A lysine juts from a loop of the target, offering a binder both a positive charge to pair with and a long hydrocarbon stem to lean against. The target is a polymer-forming cytoskeletal protein from Actinomycetes, and the binder is an antibody Fv with a heavy and a light chain.

Target sequence: MRTENGKIENRTTLTEYLQLHGMWVGDCTVTHGAHLQLHGTITGDLTVGKGSTATVHGMVSGHLTAIGRVEVAGMVVGRATGGGLTVARGAHVGR

Starting design: VH: EVQLVESGGGLVQPGGSLRLSCAASGFTLDDYFIHWVRKAPGKGLEWVARIDPDDGETRYADSVKGRFTISADTSKNTAYLQMNSLRAEDTAVYYCSRQDANGPRRFDYWGQGTLVTVSS VL: DIQMTQSPSSLSASVGDRVTITCRASQDIVDFLAWYQEKPGKAPKLLIYSADKLQSGVPSRFSGSRSGTDFTLTISSLQPEDFATYYCQQSINLPWTFGQGTKVEIK

Folding the sequences together gives this model.
């Protein structure tokens, strides 16, 4: 199991499980059936591809595209779209 | 109807090799991850390997890394498990199963299994 | 790796009994949990996916529930064809891991 409390830089894809308490700098694409458990921040856009999943307790500073299943319990500053999207009571999703 | 049919099991000595096949019918591999799962005598189920047939990306359990290779031939609609350097603990019934890459995570169809026995 | 601990390892029951099997995950797996039934000489059969969703073609006497990292499979009224071994399986992270199984036997 992978847990990250610091910064992740110079990566654009996630292909394995990650529990992130720190920061993903830039855009993140979750693919190949990976799961992102986000407690920290994605500073760019988050895209969750087919077969992949995420739980957003922290923040996505950009847009969220949920092709795979994503539950938002924290904040998405930008738009959140996609057929896999679920927004929990009390979550904040921008315009 | 959807079917997965495993073949290629048998008796082999330790250190030997076998190649298992998983022939799919009723669906094409394009939208599915294909997995191998095994059940050793008197033991539970253990995940072994996965392939994404679209780009050939593979994943392996630590217990088989370096010894087993999963592959797929989409033109034959068939997945394979090449098993090298076999050990007694690899003795099991081997199942292939599919996971819809576009749906909930589940093994919705399994083959009937093929028995691999590793014994001197 | 995520460990899945099933309880009990085996049980004896009569036709008509309510049967409950539990499964605990070693870490948060959200609802990425499936239940399978295995009978001797047959492939495993999917019963429940996403913790509480009934697979198509599975009788409604089967149900699943979640409380945190504890998951439950319930058979509301056991039938003769339900004597089998049951496995839970997490699918949040590879390797996808199974519980050790629960054998349901006729009393």
């Amino acid at each position: 199991m992978r847990t990250e409390n610091g910064k992740i830089e110079n990566r654009t894809t996630l292909t394995e499980y990650l529990q992130l308490h720190g920061m993903w700098v830039g855009d993140c694409t979750v693919t190949h059936g990976a799961h992102l458990q986000l407690h920290g921040t994605i500073t760019g856009d988050l895209t969750v591809g087919k077969g992949s999943t995420a739980t957003v307790h922290g923040m996505v500073s950009g847009h969220l595209t949920a092709i795979g299943r994503v539950e938002v319990a924290g904040m998405v500053v930008g738009r959140a779209t996609g057929g896999g999207l679920t927004v929990a009571r009390g979550a904040h999703v921008g315009r | 109807e959807v079917q997965l049919v495993e073949s290629g099991g048998g008796l082999v000595q330790p250190g030997g090799s076998l190649r298992l096949s998983c022939a799919a019918s009723g669906f094409t591999l394009d939208d599915y991850f294909i997995h191998w799962v095994r059940k050793a005598p008197g033991k539970g189920l253990e995940w072994v390997a996965r392939i994404d047939p679209d780009d050939g990306e593979t994943r392996y359990a630590d217990s088989v890394k370096g010894r087993f290779t999963i592959s797929a031939d989409t033109s034959k609609n068939t997945a394979y498990l090449q098993m090298n350097s076999l050990r007694a603990e690899d003795t099991a019934v081997y199942y292939c199963s599919r996971q819809d890459a576009n749906g909930p995570r589940r093994f919705d169809y399994w083959g009937q299994g093929t028995l691999v026995t590793v014994s001197s | 790796d995520i460990q899945m601990t099933q309880s009990p390892s085996s049980l004896s029951a009569s036709v008509g009994d309510r049967v409950t099997i539990t499964c605990r995950a070693s870490q948060d797996i959200v609802d990425f949990l499936a239940w399978y039934q295995e009978k001797p000489g047959k492939a495993p059969k999917l019963l429940i996916y996403s913790a509480d969703k009934l697979q198509s073609g599975v009788p409604s006497r089967f149900s699943g529930s979640r409380s945190g990292t504890d998951f439950t499979l319930t058979i509301s009224s056991l039938q003769p064809e339900d004597f089998a071994t049951y496995y839970c399986q997490q699918s949040i992270n590879l390797p996808w891991t199974f519980g050790q199984g629960t054998k349901v036997e006729i009393k």

Numbering runs sequentially along each chain, without an antibody scheme. The lysine is target Lys50. The heavy chain covers its loop and the one holding target His32, while the light chain meets target Tyr17 and the strand residues His35, Thr53 and Arg69.

All structures and shifts in binding here are computed, and none has been checked by experiment. Each round makes replacements in the best design so far, called the template.

## Round 1: Three heavy positions

With heavy Asp55 to Ser, Glu57 to Gln and Ala101 to Asn, the design ranks lower. In the template, both acids contact target His32, while Ala101 rests on target Lys50 and shares a backbone hydrogen bond with Gly51. The variant cannot be placed reliably, so the cause stays open.

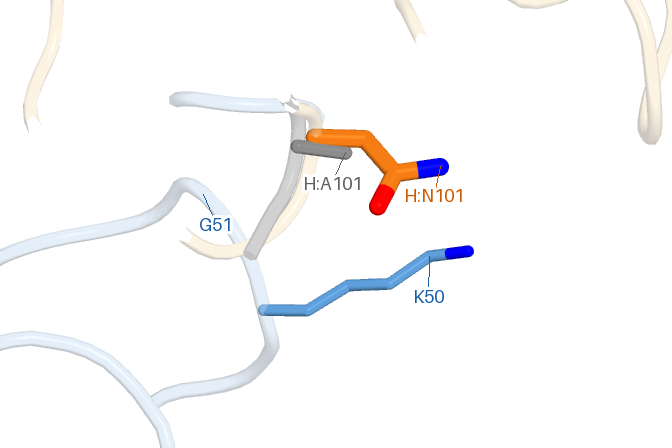
Heavy Ala101 to Asn, overlaid on the earlier pose, with the old side chain gray, the new one orange, and target Lys50 and Gly51 blue. Each close-up shows one of several predicted models, with close polar atoms joined by dashes; the discussion ignores those that don't recur across predictions.

## Round 2: Heavy 55, light 92

Heavy Asp55 to Trp and light Ile92 to Thr make predicted affinity fall sharply. Asp55 hydrogen-bonds to target His32, and Ile92 lies against target Tyr17 and His35. A smaller, polar threonine may cover those rings poorly, though no dependable pose shows this.

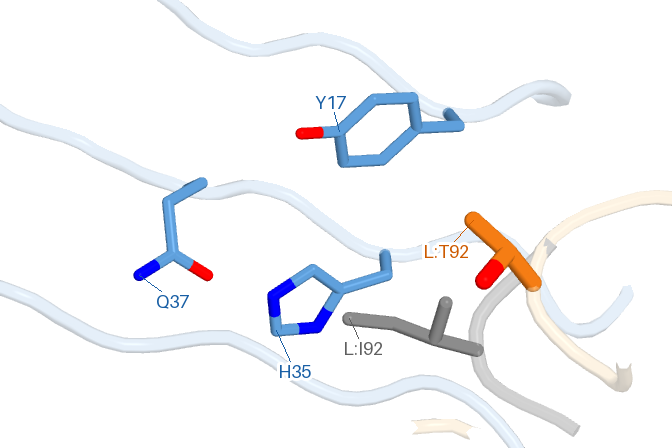
Light Ile92 to Thr beside target Tyr17, His35 and Gln37.

## Round 3: Heavy 33

A single replacement, heavy Phe33 to Trp, ranks far higher and becomes the template. The phenylalanine has no steady target contact, whereas tryptophan reaches target His32, Gly33 and Gly51. Glycines leave the backbone exposed, which probably suits a broad, flat ring. The gain comes even though heavy Asp55 loses its bond to His32 and heavy Ala101 slips off Lys50.

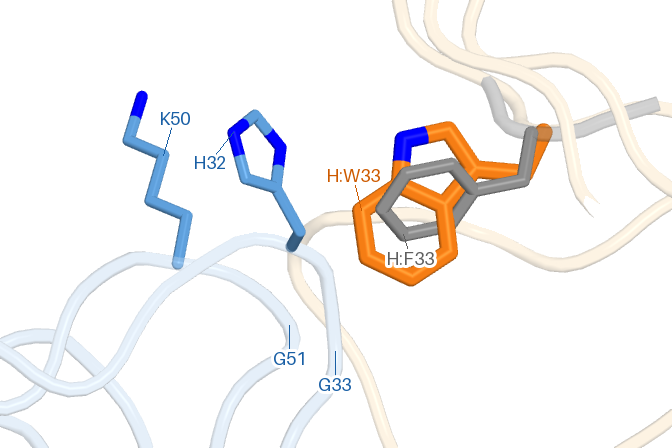
Heavy Phe33 to Trp with target His32, Gly33, Lys50 and Gly51.

## Round 4: Heavy 101, light 93

Heavy Ala101 to Val comes with light Asn93 to Lys, and predicted affinity rises. Valine keeps the backbone bond to target Gly51 and restores packing against Lys50. The new lysine still lies on target Tyr17, despite sitting near the like-charged Arg2, and light Gln27 gains a hydrogen bond to that tyrosine. Either replacement could be responsible, and both carry forward.

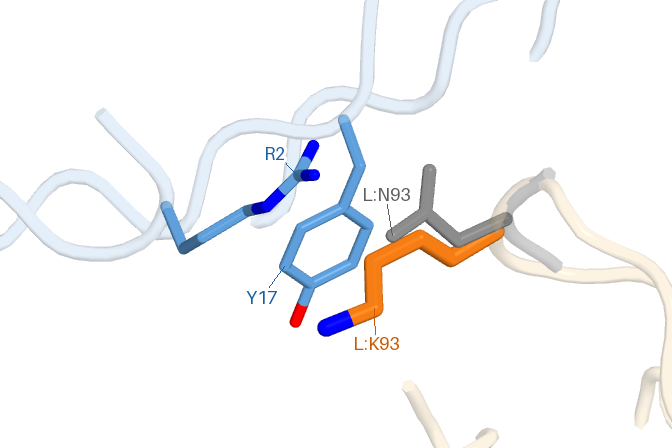
Light Asn93 to Lys near target Arg2 and Tyr17.

## Round 5: Heavy 99 and 102, light 27

Combining heavy Gln99 to Thr, heavy Asn102 to Arg and light Gln27 to Leu gives a design that ranks higher, and it is the new template. Position 99 has no steady contact either way. Arg102 presses on target Lys50, which asparagine only grazes, so packing may outweigh the charge repulsion. Leu27 trades the bond to target Tyr17 for contact with Arg2.

Elsewhere, the starting salt bridge from heavy Asp54 to target Lys50 reappears, heavy Trp33 leaves target His32, and heavy Arg105 loses its bonds to target Ala34 and Thr53. No single change can take the credit.

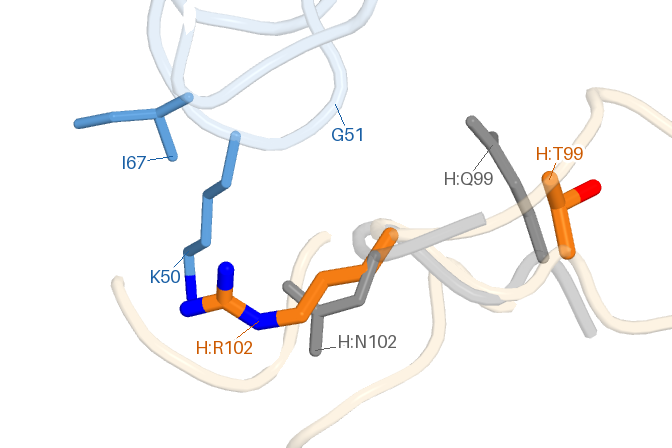
Heavy Asn102 to Arg and Gln99 to Thr with target Lys50, Gly51 and Ile67.

## Round 6: Heavy 50 and 54, light 28

After heavy Arg50 to Ser, heavy Asp54 to Glu and light Asp28 to Gly, predicted affinity falls steeply. The original residues make polar links to the target's His32 backbone, Lys50 and Gln37, respectively. No trustworthy pose emerges, but serine is probably too short for its link, and glycine has no side chain to offer.

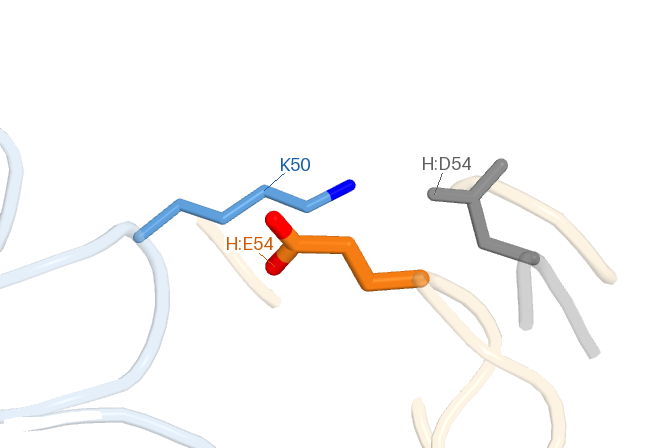
Heavy Asp54 to Glu, overlaid on the earlier pose, beside target Lys50.

## Round 7: Heavy 57 and 101, light 27

Heavy Glu57 to Gln, heavy Val101 to Ile and light Leu27 to Ala together rank lower. Both heavy positions keep their contacts, while Ala27 touches target Met1 instead of Arg2. These small differences do not clearly explain the drop.

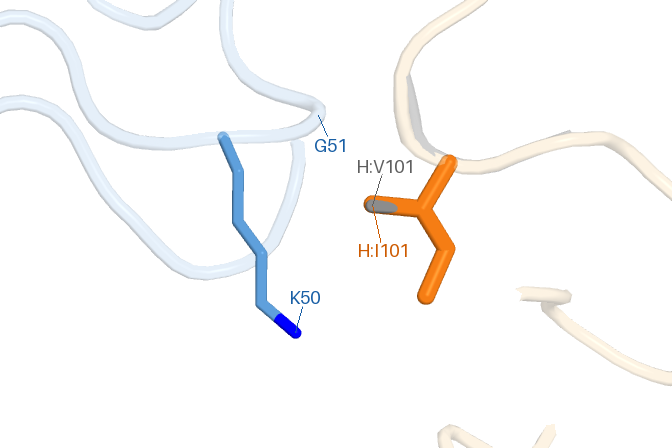
Heavy Val101 to Ile with target Lys50 and Gly51.

## Round 8: Heavy 105, light 92 and 93

The variant with heavy Arg105 to Tyr, light Ile92 to Ser and light Lys93 to Phe ranks far lower. Arg105 hydrogen-bonds to the backbone of target Gly33 and Gly51, and the light pair covers target Tyr17, His35 and Arg2. Tyrosine is unlikely to reproduce arginine's bonding, although the new pose is too uncertain to tell.

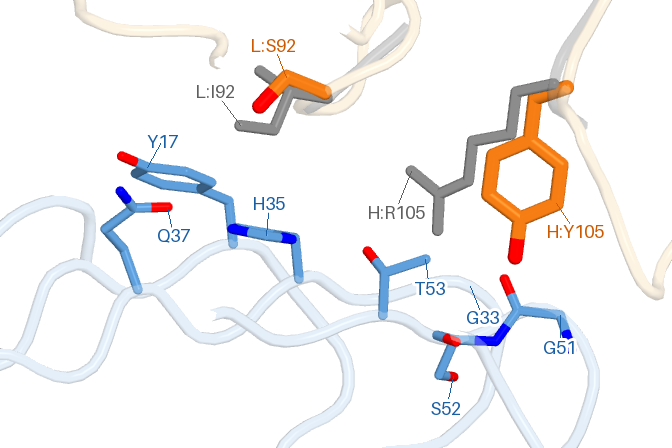
Heavy Arg105 to Tyr and light Ile92 to Ser, overlaid on the earlier pose, with target Tyr17, Gly33, His35 and Gly51.

## Round 9: Heavy 59 and 101

With heavy Arg59 to Leu and Val101 to Glu, predicted affinity falls a long way. Leucine's side chain cannot replace the hydrogen bond from Arg59 to the backbone of target Thr15. Glutamate might seem a natural partner for target Lys50, but there is no reliable structure to support that pairing.

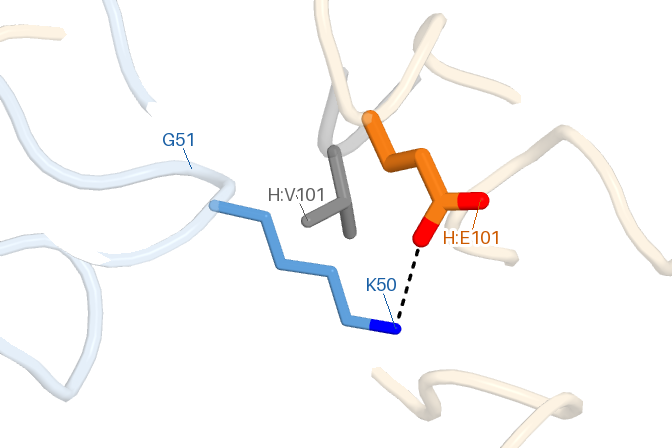
Heavy Val101 to Glu near target Lys50 and Gly51.

## Round 10: Heavy 33 and 54

Heavy Trp33 to Phe plus heavy Asp54 to Lys ranks far lower. The smaller ring keeps target Gly51 but loses Gly33, consistent with round 3. Reversing the charge at 54 removes the salt bridge and leaves only a glancing contact with target Lys50.

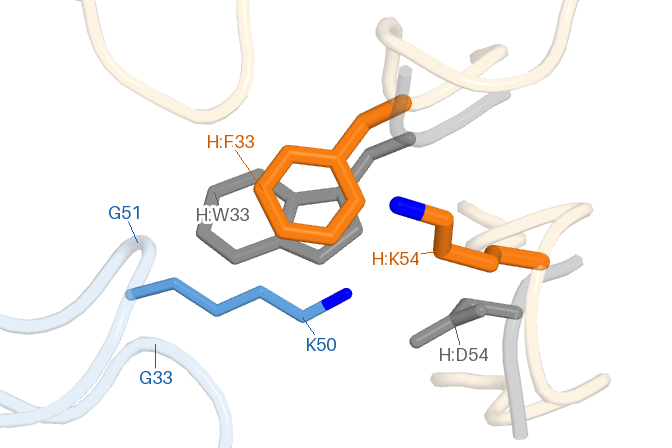
Heavy Trp33 to Phe and Asp54 to Lys with target Gly33, Lys50 and Gly51.

## Round 11: Heavy 54, light 28 and 92

Heavy Asp54 to Glu joins light Asp28 to Ser and Ile92 to His, and predicted affinity falls sharply. The pose is unresolved. Glutamate keeps the charge but may be too long for the bridge to target Lys50, while the light replacements may disturb contacts with target Gln37, Tyr17 and His35.

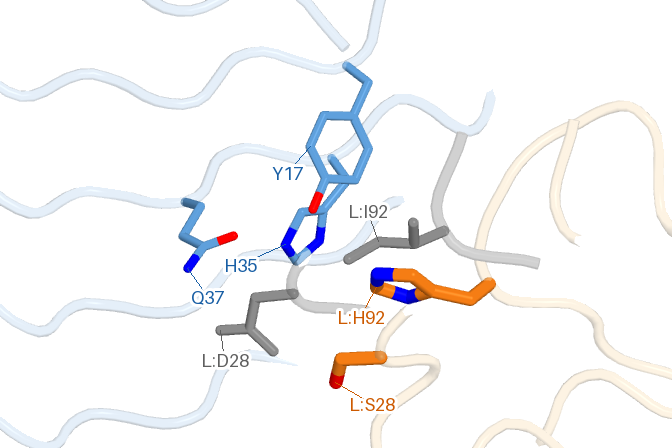
Light Ile92 to His and Asp28 to Ser beside target Tyr17, His35 and Gln37.

## Round 12: Three light positions

Light Leu27 to Phe, Asp28 to Ser and Ile92 to Arg rank far lower, again without a credible pose. Arginine brings a long, charged side chain to where isoleucine meets target Tyr17 and His35. Thr, Ser, His and Arg at 92 have all accompanied large losses, suggesting a need for nonpolar packing, though none is tested alone.

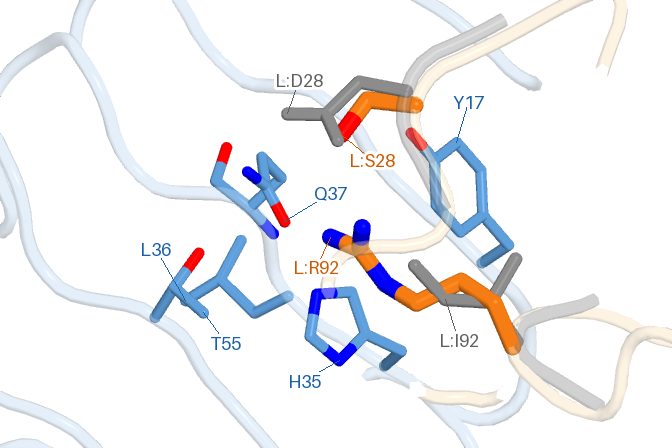
Light Ile92 to Arg and Asp28 to Ser, overlaid on the earlier pose, with target Tyr17, His35 and Gln37.

## Round 13: Heavy 102, light 31

For heavy Arg102 to Leu with light Asp31 to Trp, the fall in predicted affinity is large. Leucine stays against target Lys50 and removes the like charge, which looks harmless. The likelier cost is the salt bridge from Asp31 to target Arg69, a residue that tryptophan only brushes.

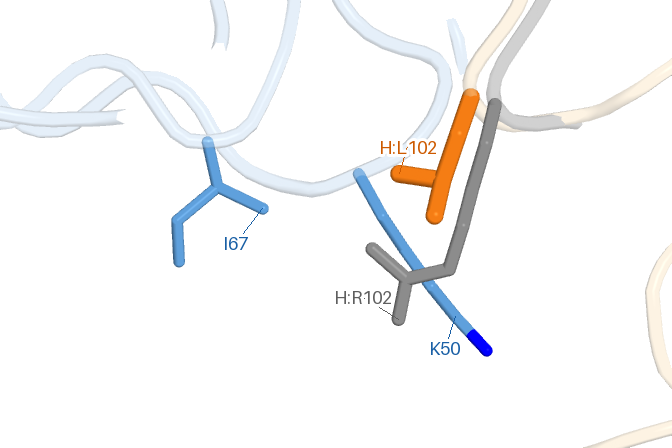
Heavy Arg102 to Leu near target Lys50 and Ile67.

## Round 14: Heavy 33, 101 and 103

Heavy Trp33 to Phe, Val101 to Phe and Gly103 to Pro leave the design ranking far lower. Phe33 does reach target His32, Gly33 and Gly51 here, and heavy Arg105 gains contacts. However, position 101 loses its backbone bond to Gly51, and heavy Arg102 leaves target Lys50. Proline has no steady contact, but it or the bulky Phe101 may reshape the loop.

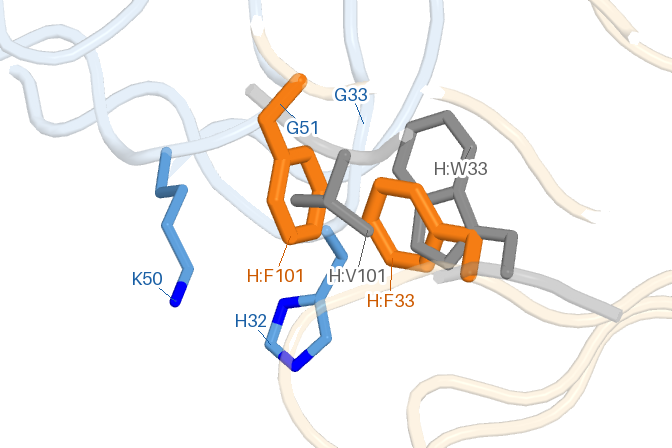
Heavy Trp33 to Phe and Val101 to Phe with target His32, Gly33, Lys50 and Gly51.

## Round 15: Heavy 50, light 32 and 93

Given heavy Arg50 to Tyr, light Phe32 to Leu and light Lys93 to Arg, predicted affinity falls steeply. Tyr50 loses the bond to the target's His32 backbone, and Leu32 merely skims target His35 and Thr53. Heavy Arg102 also comes off target Lys50. Arg93 keeps packing against target Arg2 and Tyr17, albeit with like charges close, so the lost contacts seem the better explanation.

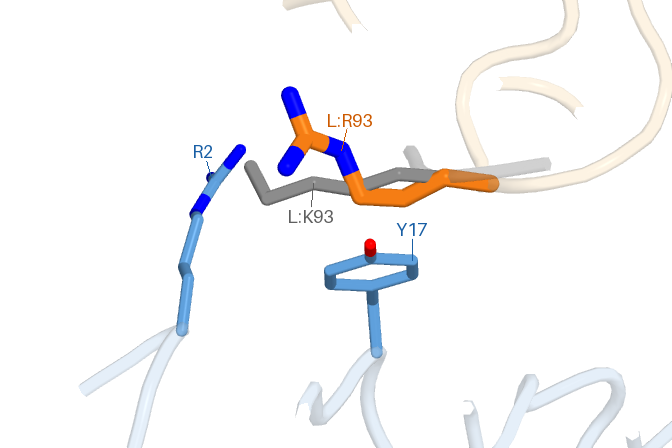
Light Lys93 to Arg beside target Arg2 and Tyr17.

## Round 16: Heavy 102, light 32 and 93

The combination of heavy Arg102 to Asn, light Phe32 to Tyr and light Lys93 to Asn ranks lower. Each forms new hydrogen bonds to the target: Asn102 to the Gly51 and Ile67 backbone, Tyr32 to Arg69, and Asn93 to the Tyr17 backbone. Yet Tyr32 leaves target His35, heavy Asp54 loses its salt bridge, and heavy Val101 loses its backbone bond. The new bonds apparently do not repay those losses.

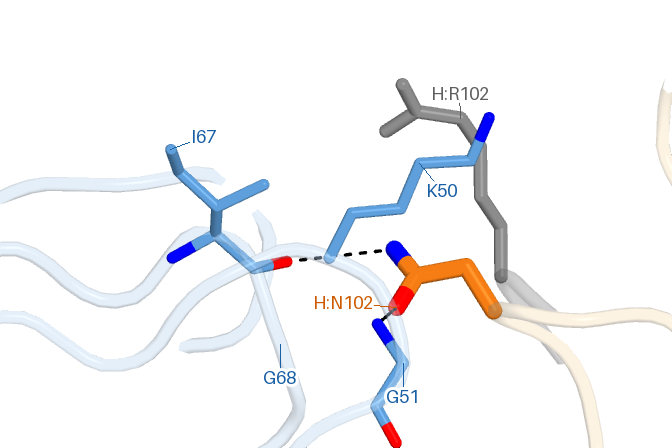
Heavy Arg102 to Asn with target Lys50, Gly51, Ile67 and Gly68.

## What the predictions favor

The best design is the round 5 template, which ranks far higher than the start and has a confidently predicted interface. It carries heavy Trp33, Thr99, Val101 and Arg102, with light Leu27 and Lys93.

Final design: VH: EVQLVESGGGLVQPGGSLRLSCAASGFTLDDYWIHWVRKAPGKGLEWVARIDPDDGETRYADSVKGRFTISADTSKNTAYLQMNSLRAEDTAVYYCSRTDVRGPRRFDYWGQGTLVTVSS VL: DIQMTQSPSSLSASVGDRVTITCRASLDIVDFLAWYQEKPGKAPKLLIYSADKLQSGVPSRFSGSRSGTDFTLTISSLQPEDFATYYCQQSIKLPWTFGQGTKVEIK

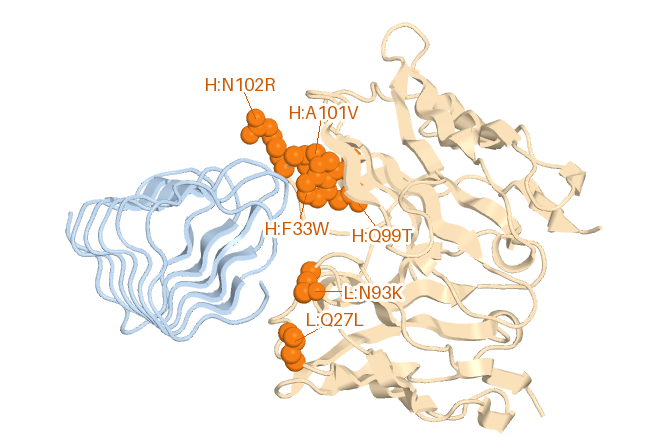
The final complex, with the target pale blue, the binder pale orange, and side chains that differ from the start as orange spheres.

The clearest preference, and the only one isolated, is for tryptophan's broad ring at heavy 33, over target Gly33 and Gly51. Around target Lys50, the predictions favor a short acid at heavy 54 for the charge, with compact Val101 and long Arg102 packed alongside. Heavy arginines at 50, 59 and 105 supply hydrogen bonds to the target's loop backbone.

On the light chain, they favor nonpolar Ile92 against target Tyr17 and His35, aromatic Phe32 against His35 and Thr53, and aspartates at 28 and 31 for target Gln37 and Arg69. Light Leu27 and Lys93 cover the edge near target Arg2.

The grouped replacements argue against breaking the salt bridges, removing the backbone-binding arginines, putting polar residues at light 92, or crowding heavy 101. In these models, a nearby like charge can be tolerated when the side chain packs well, and extra hydrogen bonds are no guarantee of higher predicted affinity.